The target is a C40 family peptidase from the Burkholderia cepacia complex.

Target sequence: MDEQIGDESSLSSESNTPIAVESTLERLRSEALRLIGVHYRYGGTTPQTGFDCSGLVLYVLHHTTTLYVGRTAASMATEGRRVQRAELRVGDLVFFNTRGKVYSHVGIYLGGGQFIHSPSAGGRVRVEDLDDAYWHARYSGARRLIL

Starting binder sequence: QYGEELTQEERNEASYYMDRLDRYLFENKEPESVSEIFETLDNPRSSRRRKRRARRILRRLLRSEGVTSRREQRRARRLMRIMAYRERQGLLYQ

Here is the predicted structure of the unmutated complex.
């Protein structure tokens, strides 16, 4: 007689349990990757119009979390808690100083030293490396949003 | 001056050249940032040498982007200066 395996782990997940956080971050990564190729648009916040850098972040967070963040990279740089480069995990926001302006550009960390962003006019949402010389020189920190 | 409202198309165009300038300065190992270029041009107390250098950098960038006529270069520089000014005043996204 084979014994029945009747045990199903039924997780009644809240958004802030460790398992719920991991599931949300997986959805966040998947949503961000789905948007690869969407064109850059100054002031844009949707795939239909295109995105600027913070518009991509807003859209991804809106569709995968209940979090509220500001509209600009600079505003987002004050959210959540600081994260050191060695502590980065999927879903952390990574910031760059472009044009000589602090916290002027933002992307989403994907793991493996990579981030996704809407880079600039004429460009499209794409994955880049934090070790790329241009981005490495501009890296200005990271934030972890509190789910 | 810089009180004029940019159209959406003009904002995209200015943003494009501003980002191209940022890359250009990095690739050519120029010590200035984009913001310093435009602060220099907008500041009456900046030295003539610094202003000439800033204008030379902009001319070279715009030539490399295929903007070669004097009229179109003046237009492109003006759009960039307006955007740079508005960024200093906290009036733009990004």
């Amino acid at each position: 007689m084979d014994e029945q395996i009747g045990d199903e782990s039924s997780l009644s997940s809240e958004s802030n349990t460790p398992i719920a956080v991991e599931s949300t971050l997986e959805r966040l990564r998947s949503e961000a990757l789905r948007l690869i190729g969407v064109h850059y648009r100054y002031g844009g916040t949707t795939p239909q119009t295109g995105f600027d850098c913070s518009g991509l972040v807003l859209y991804v967070l809106h569709h995968t979390t209940t979090l509220y963040v500001g509209r600009t990279a600079a505003s987002m740089a004050t959210e959540g808690r600081r994260v050191q480069r060695a502590e980065l995990r999927v879903g952390d926001l990574v910031f760059f100083n472009t044009r000589g302006k602090v916290y002027s550009h933002v992307g989403i960390y994907l793991g493996g030293g990579q981030f996704i962003h809407s880079p600039s006019a004429g460009g499209r949402v794409r994955v880049e490396d934090l070790d790329d010389a241009y981005w490495h020189a501009r890296y200005s920190g990271a934030r972890r949003l509190i789910l | 001056q810089y009180g004029e409202e940019l159209t959406q198309e003009e904002r995209n165009e200015a943003s494009y050249y501003m980002d191209r300038l940022d890359r250009y300065l990095f690739e050519n190992k120029e010590p200035e940032s984009v913001s310093e270029i435009f602060e220099t041009l907008d500041n009456p107390r900046s030295s003539r040498r610094r202003k000439r250098r800033a204008r030379r950098i902009l001319r070279r960038l715009l030539r490399s982007e295929g903007v070669t006529s004097r009229r179109e270069q003046r237009r492109a520089r003006r759009l960039m200066r307006i955007m740079a000014y508005r960024e200093r005043q906290g009036l733009l996204y990004q």

Every structure here is computed, and every effect on binding is a prediction from those structures, not a measurement.

## Mutant 1

We begin with three binder mutations: R to W at position 23, V to Q at 34, and Q to V at 94. R23 lies against the target's Y134, near the like-charged R126. V34 rests on the target's R99, and Q94 shares a backbone hydrogen bond with its A73.

This mutant is predicted to bind far worse. It has no reliable placement on the target, so we cannot read its contacts or blame any one mutation. We keep the starting design.

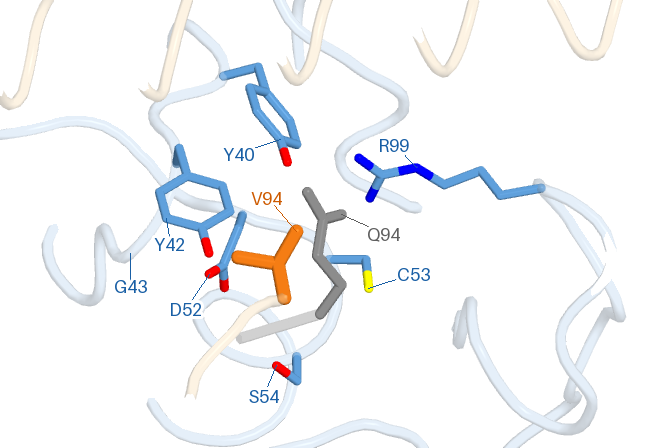
Q to V at position 94 near the target's Y40, Y42, D52 and C53, with the old side chain gray, the new one orange and target residues blue. Each close-up shows one of several predicted models, with close polar atoms joined by dashes; the text goes by what most predictions agree on, which may be fewer bonds.

## Mutant 2

Now take L to N at position 92, in the binder's tail, where leucine leans on the target's Y42.

Computed binding goes up. Asparagine stays against Y42 and adds a hydrogen bond to it, while the binder's E87 settles against the target's R99. The likely advantage is that an amide can pair with tyrosine as leucine cannot. N92 joins the best design so far.

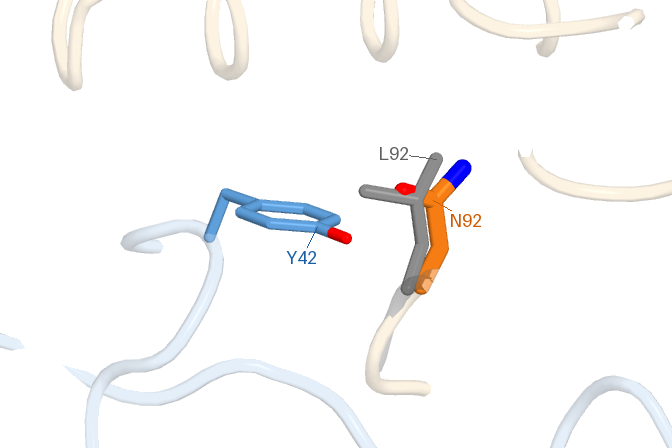
L to N at position 92, beside the target's Y42.

## Mutant 3

In the binder's second helix, we try S to R at position 35. Serine hydrogen-bonds to the backbone of the target's R99 through both its own backbone and its hydroxyl.

Predicted binding is essentially unchanged. Arginine loses the hydroxyl's bond but keeps the backbone pairing, which may be the part that matters. Serine stays.

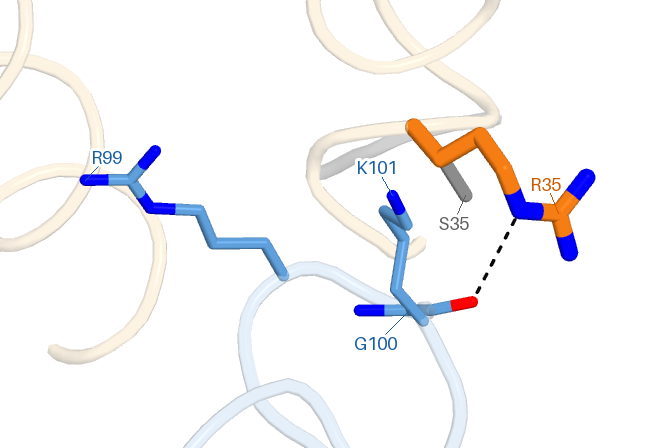
S to R at position 35, with the target's R99, G100 and K101.

## Mutant 4

Next comes R to L at position 11, where the binder's first helix meets the target's Y42.

The mutant is expected to be a stronger binder. Leucine also contacts Y42, and a compact, greasy side chain plausibly suits that ring better than a long, charged one. Notice that the gain comes even as the binder's N92 lets go of Y42 and its Y93 stops packing on the target's R71. We carry L11 forward.

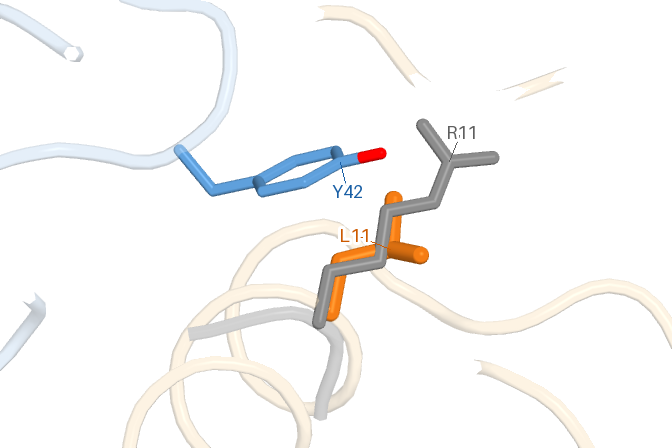
R to L at position 11, next to the target's Y42.

## Mutant 5

We return to the tail with N to G at position 92. The asparagine now only grazes the target's Y42 and T72.

Computed binding holds about steady. Glycine is just as peripheral, and nearby contacts shuffle: the binder's Y93 regains the target's R71, while Q94 releases the target's Y40 and C53. With L11 in place, the amide at 92 seems dispensable, though we retain it.

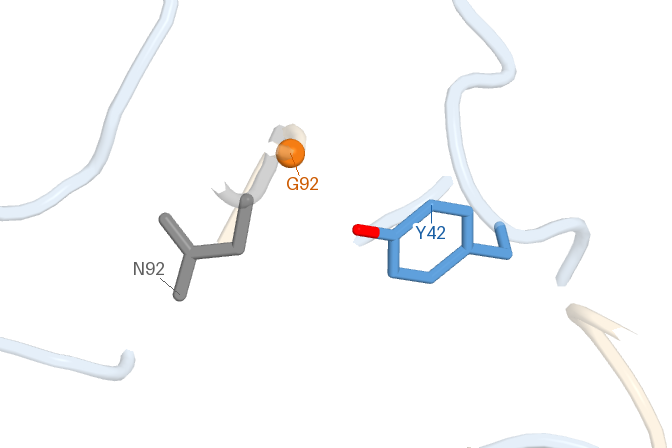
N to G at position 92, with the target's Y42.

## Mutant 6

Here we combine S to A at position 35, I to R at 82, and E to Y at 87. S35 bonds to the backbone of the target's R99, E87 forms a salt bridge with its side chain, and I82 has no lasting target contact.

The combination is expected to reduce affinity. A35 keeps only the backbone pairing, and R82 makes no steady contact. Y87 packs against R99 and hydrogen-bonds to it, but cannot offer a negative charge. R99 also trades the binder's S15 and M18 for Q94. The lost salt bridge is a reasonable suspect, but it isn't tested alone. We drop all three.

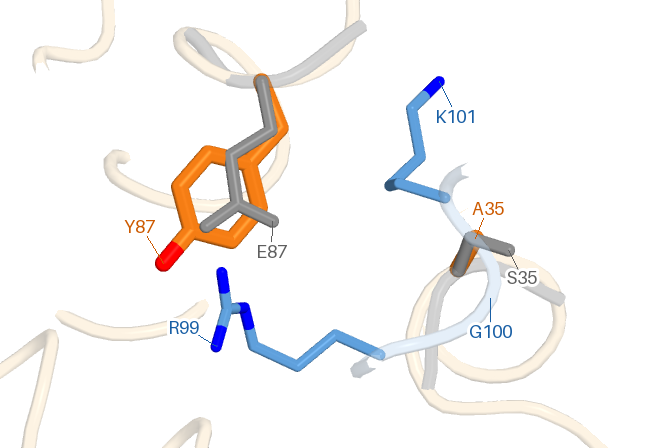
S to A at position 35 and E to Y at 87, around the target's R99, G100 and K101.

## Mutant 7

Consider F to L at position 26. This binder ring lies across the target's A133, Y134 and R138.

Computed binding falls sharply. Leucine still reaches Y134 and R138 but loses A133. Both side chains are hydrophobic, so the patch probably needs the breadth and flat face of the ring. F26 stays.

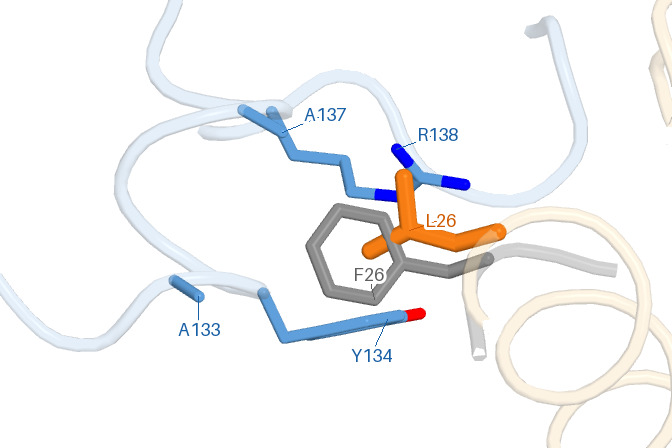
F to L at position 26, against the target's A133, Y134, A137 and R138.

## Mutant 8

At the binder's very end, we make Q to F at position 94. Glutamine hydrogen-bonds to the target's Y40, touches D52 and C53, and pairs with the backbone of A73.

This is predicted to bind about as well as the best design so far. The ring sits against the target's Y42, D52 and R99. The binder's R86 and N92 gain hydrogen bonds to Y42, while its S15 and M18 lose R99. Gains and losses apparently cancel, and we keep glutamine.

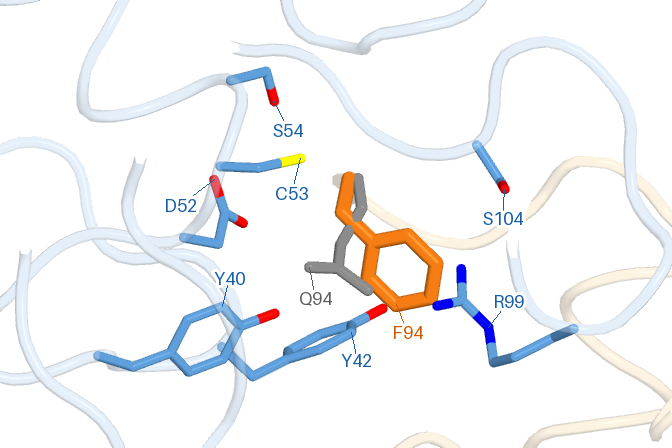
Q to F at position 94, among the target's Y40, Y42, D52, C53 and R99.

## Mutant 9

Now for D to N at position 22. The binder's aspartate forms a salt bridge with the target's R138 and hydrogen-bonds to Y134 and the backbone of R99.

We get what is expected to be a much weaker binder. Asparagine keeps the bond to Y134, but shifts from R99 to the target's T98 and loses the salt bridge. New hydrogen bonds elsewhere don't compensate. Because the two side chains are nearly the same shape, charge is the likely explanation. D22 remains.

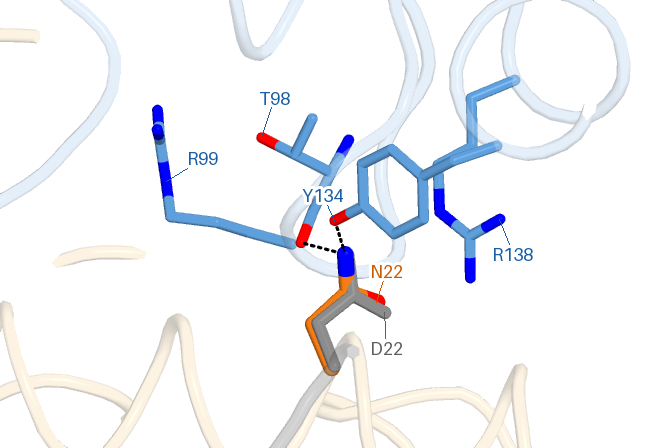
D to N at position 22, with the target's T98, R99, Y134 and R138.

## Mutant 10

This mutant has S to A at position 15, S to R at 35, and I to K at 82. S15 touches the target's Y42 and hydrogen-bonds to R99, S35 holds the R99 backbone, and I82 has no steady partner on the target.

Together they are predicted to bind better. A15 packs against the target's Y40, and its backbone bonds to S120. R35 keeps the R99 backbone pairing and adds a bond to the target's G100, while K82 stays off the interface. The binder's Q8, D22 and F26 also pick up the target's R41, T98 and A137, respectively.

Perhaps the first helix seats more snugly, but we cannot divide the credit, and R35 alone made little difference earlier. All three enter the best design so far.

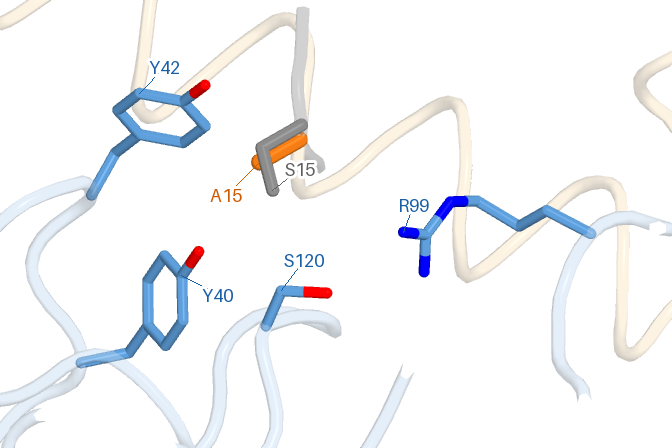
S to A at position 15, with the target's Y40, Y42, R99 and S120.

## Mutant 11

Next is Y to R at position 93. The binder's tyrosine rests on the target's Y42 and G43, and its backbone hydrogen-bonds to Y42, S54 and R71.

Predicted affinity hardly moves. Arginine retains the packing and backbone bond with Y42, loses the rest, and puts its positive charge near R71. The contacts don't explain why this costs so little. We stay with tyrosine.

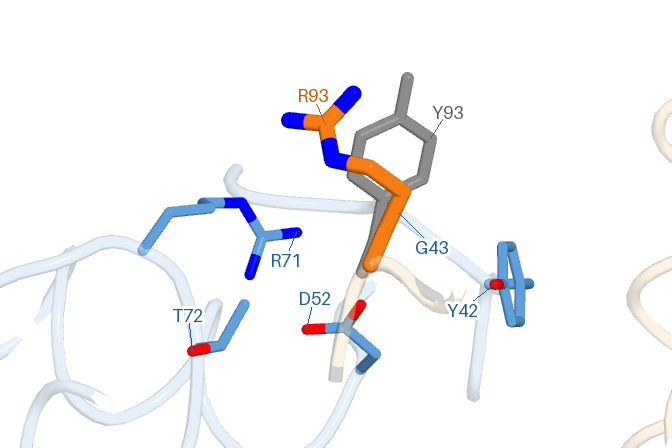
Y to R at position 93, near the target's Y42, G43 and R71.

## Mutant 12

We revisit the first helix with L to H at position 11, where leucine sits against the target's Y42.

Computed binding goes down. Histidine still touches Y42, but the binder's Q8, R35 and Y93 lose hydrogen bonds to the target's R41, G100 and R71, respectively. Leucine has now outdone both arginine and histidine, which suggests that this spot prefers a nonpolar side chain. L11 is retained.

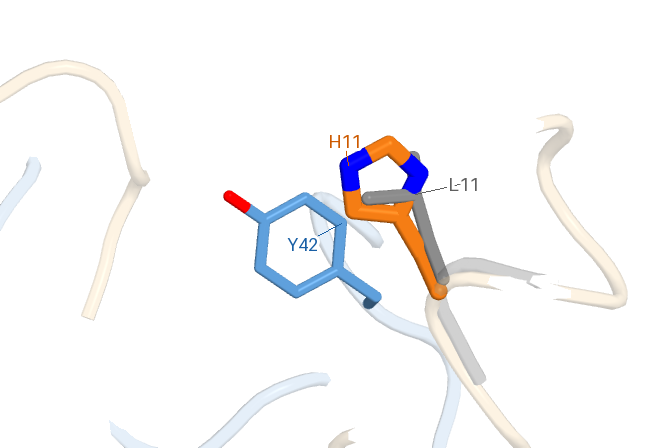
L to H at position 11, beside the target's Y42.

## Mutant 13

Along the same helix, we make M to W at position 18, D to Y at 22, and R to W at 23. M18 just brushes the target's R99, D22 bonds to its R99, Y134 and R138, and R23 leans on its Y134.

These mutations are expected to reduce affinity greatly, and no dependable bound arrangement emerges. Removing the charge at 22 was already costly, and the large rings may add crowding, but we cannot separate the effects. None is kept.

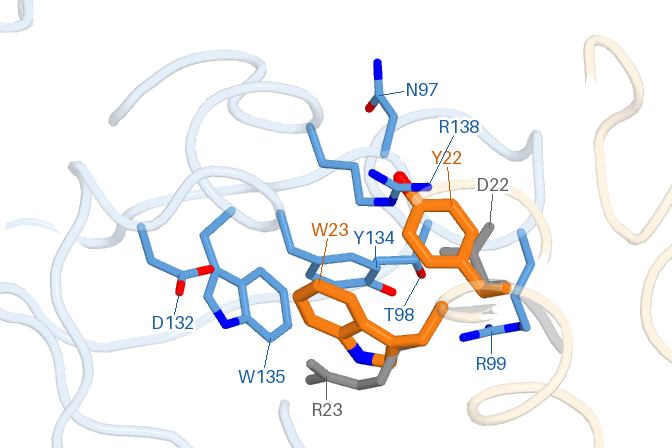
D to Y at position 22 and R to W at 23, laid onto the earlier design's pose near the target's R99, Y134 and R138.

## Mutant 14

In the binder's fourth helix, we try E to D at position 87. Glutamate forms a salt bridge with the target's R99, and its backbone bonds to K101.

Computed binding stays much the same. Aspartate keeps both interactions and adds a salt bridge to K101, while the binder's tail loses contacts with the target's R71 and D52. Either acid seems to serve this positive loop. We keep E87.

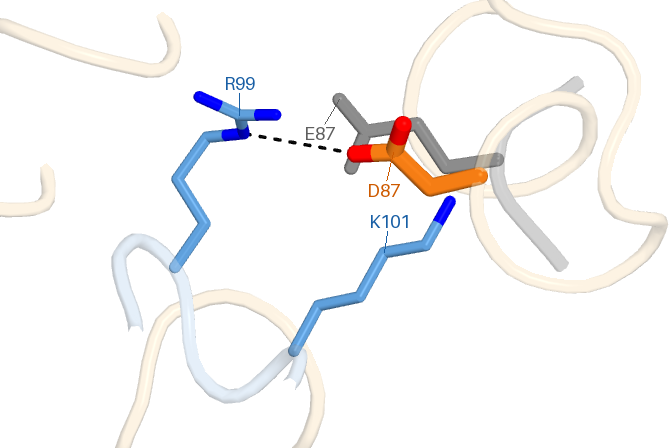
E to D at position 87, with the target's R99 and K101.

## Mutant 15

Now we combine Q to V at position 8, A to S at 15, and R to A at 23. Q8 hydrogen-bonds to the target's R41 and the backbone of Y42. A15 contacts the target's Y40 and S120, and R23 lies on its Y134, near R126.

This mutant is predicted to bind much worse. V8 cannot make glutamine's hydrogen bonds, S15 turns back to the target's R99, and A23 scarcely reaches Y134. Any of these changes could contribute. Neither relieving the like-charge pairing with R126 nor a new salt bridge from the binder's E9 to the target's R41 offsets them. We discard all three.

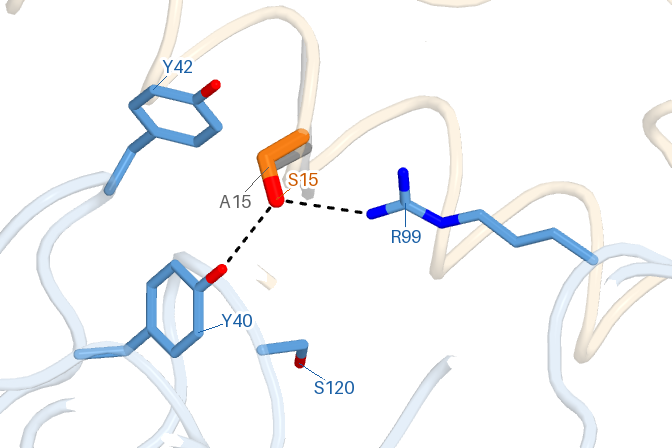
A to S at position 15, among the target's Y40, Y42, R99 and S120.

## Mutant 16

Take Y to L at position 16, where the binder's ring covers the target's A121 and G122.

The mutation is expected to leave affinity about where it is. Leucine keeps A121 and gives up G122, so a smaller hydrophobic group appears sufficient here. Y16 stays.

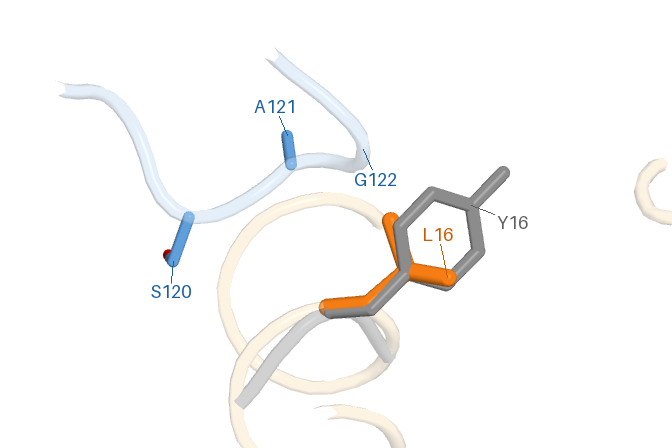
Y to L at position 16, with the target's S120, A121 and G122.

## What the target wants

The best design overall is mutant 10, which carries L11, A15, R35, K82 and N92. It has a confidently modelled interface and is predicted to bind far better than the starting design.

Final sequence: QYGEELTQEELNEAAYYMDRLDRYLFENKEPESVREIFETLDNPRSSRRRKRRARRILRRLLRSEGVTSRREQRRARRLMRKMAYRERQGLNYQ

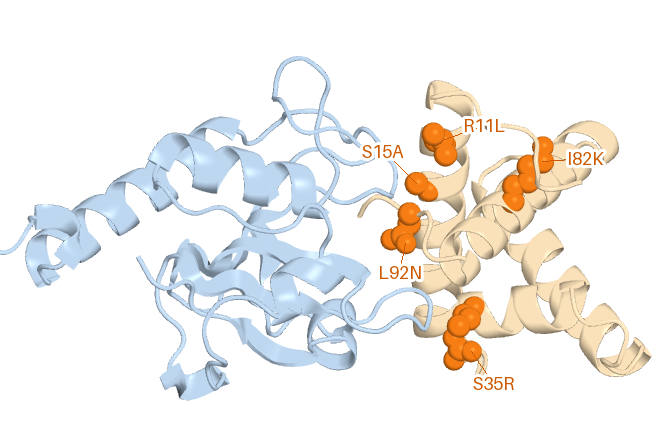
The final complex, with the target pale blue, the binder pale orange and the side chains that differ from the start as orange spheres.

The predictions most clearly favor two features in the binder: a negative charge at 22, facing the target's R138, and an aromatic ring at 26, spread over its A133, Y134 and A137. Against the target's Y42, they favor nonpolar leucine at binder position 11. Around the target's R99 and K101, they support an acid of either length at 87 and a backbone pairing at 35. Alanine at 15, glutamine at 8 and arginine at 23 also look worth keeping, although that evidence comes only from combined mutations.

Binder positions 16, 92, 93 and 94 each tolerate a substitution with little predicted change. Elsewhere, the predictions argue against neutralizing D22, shrinking F26, putting a polar side chain at 11, or loading 18, 22 and 23 with large rings all at once.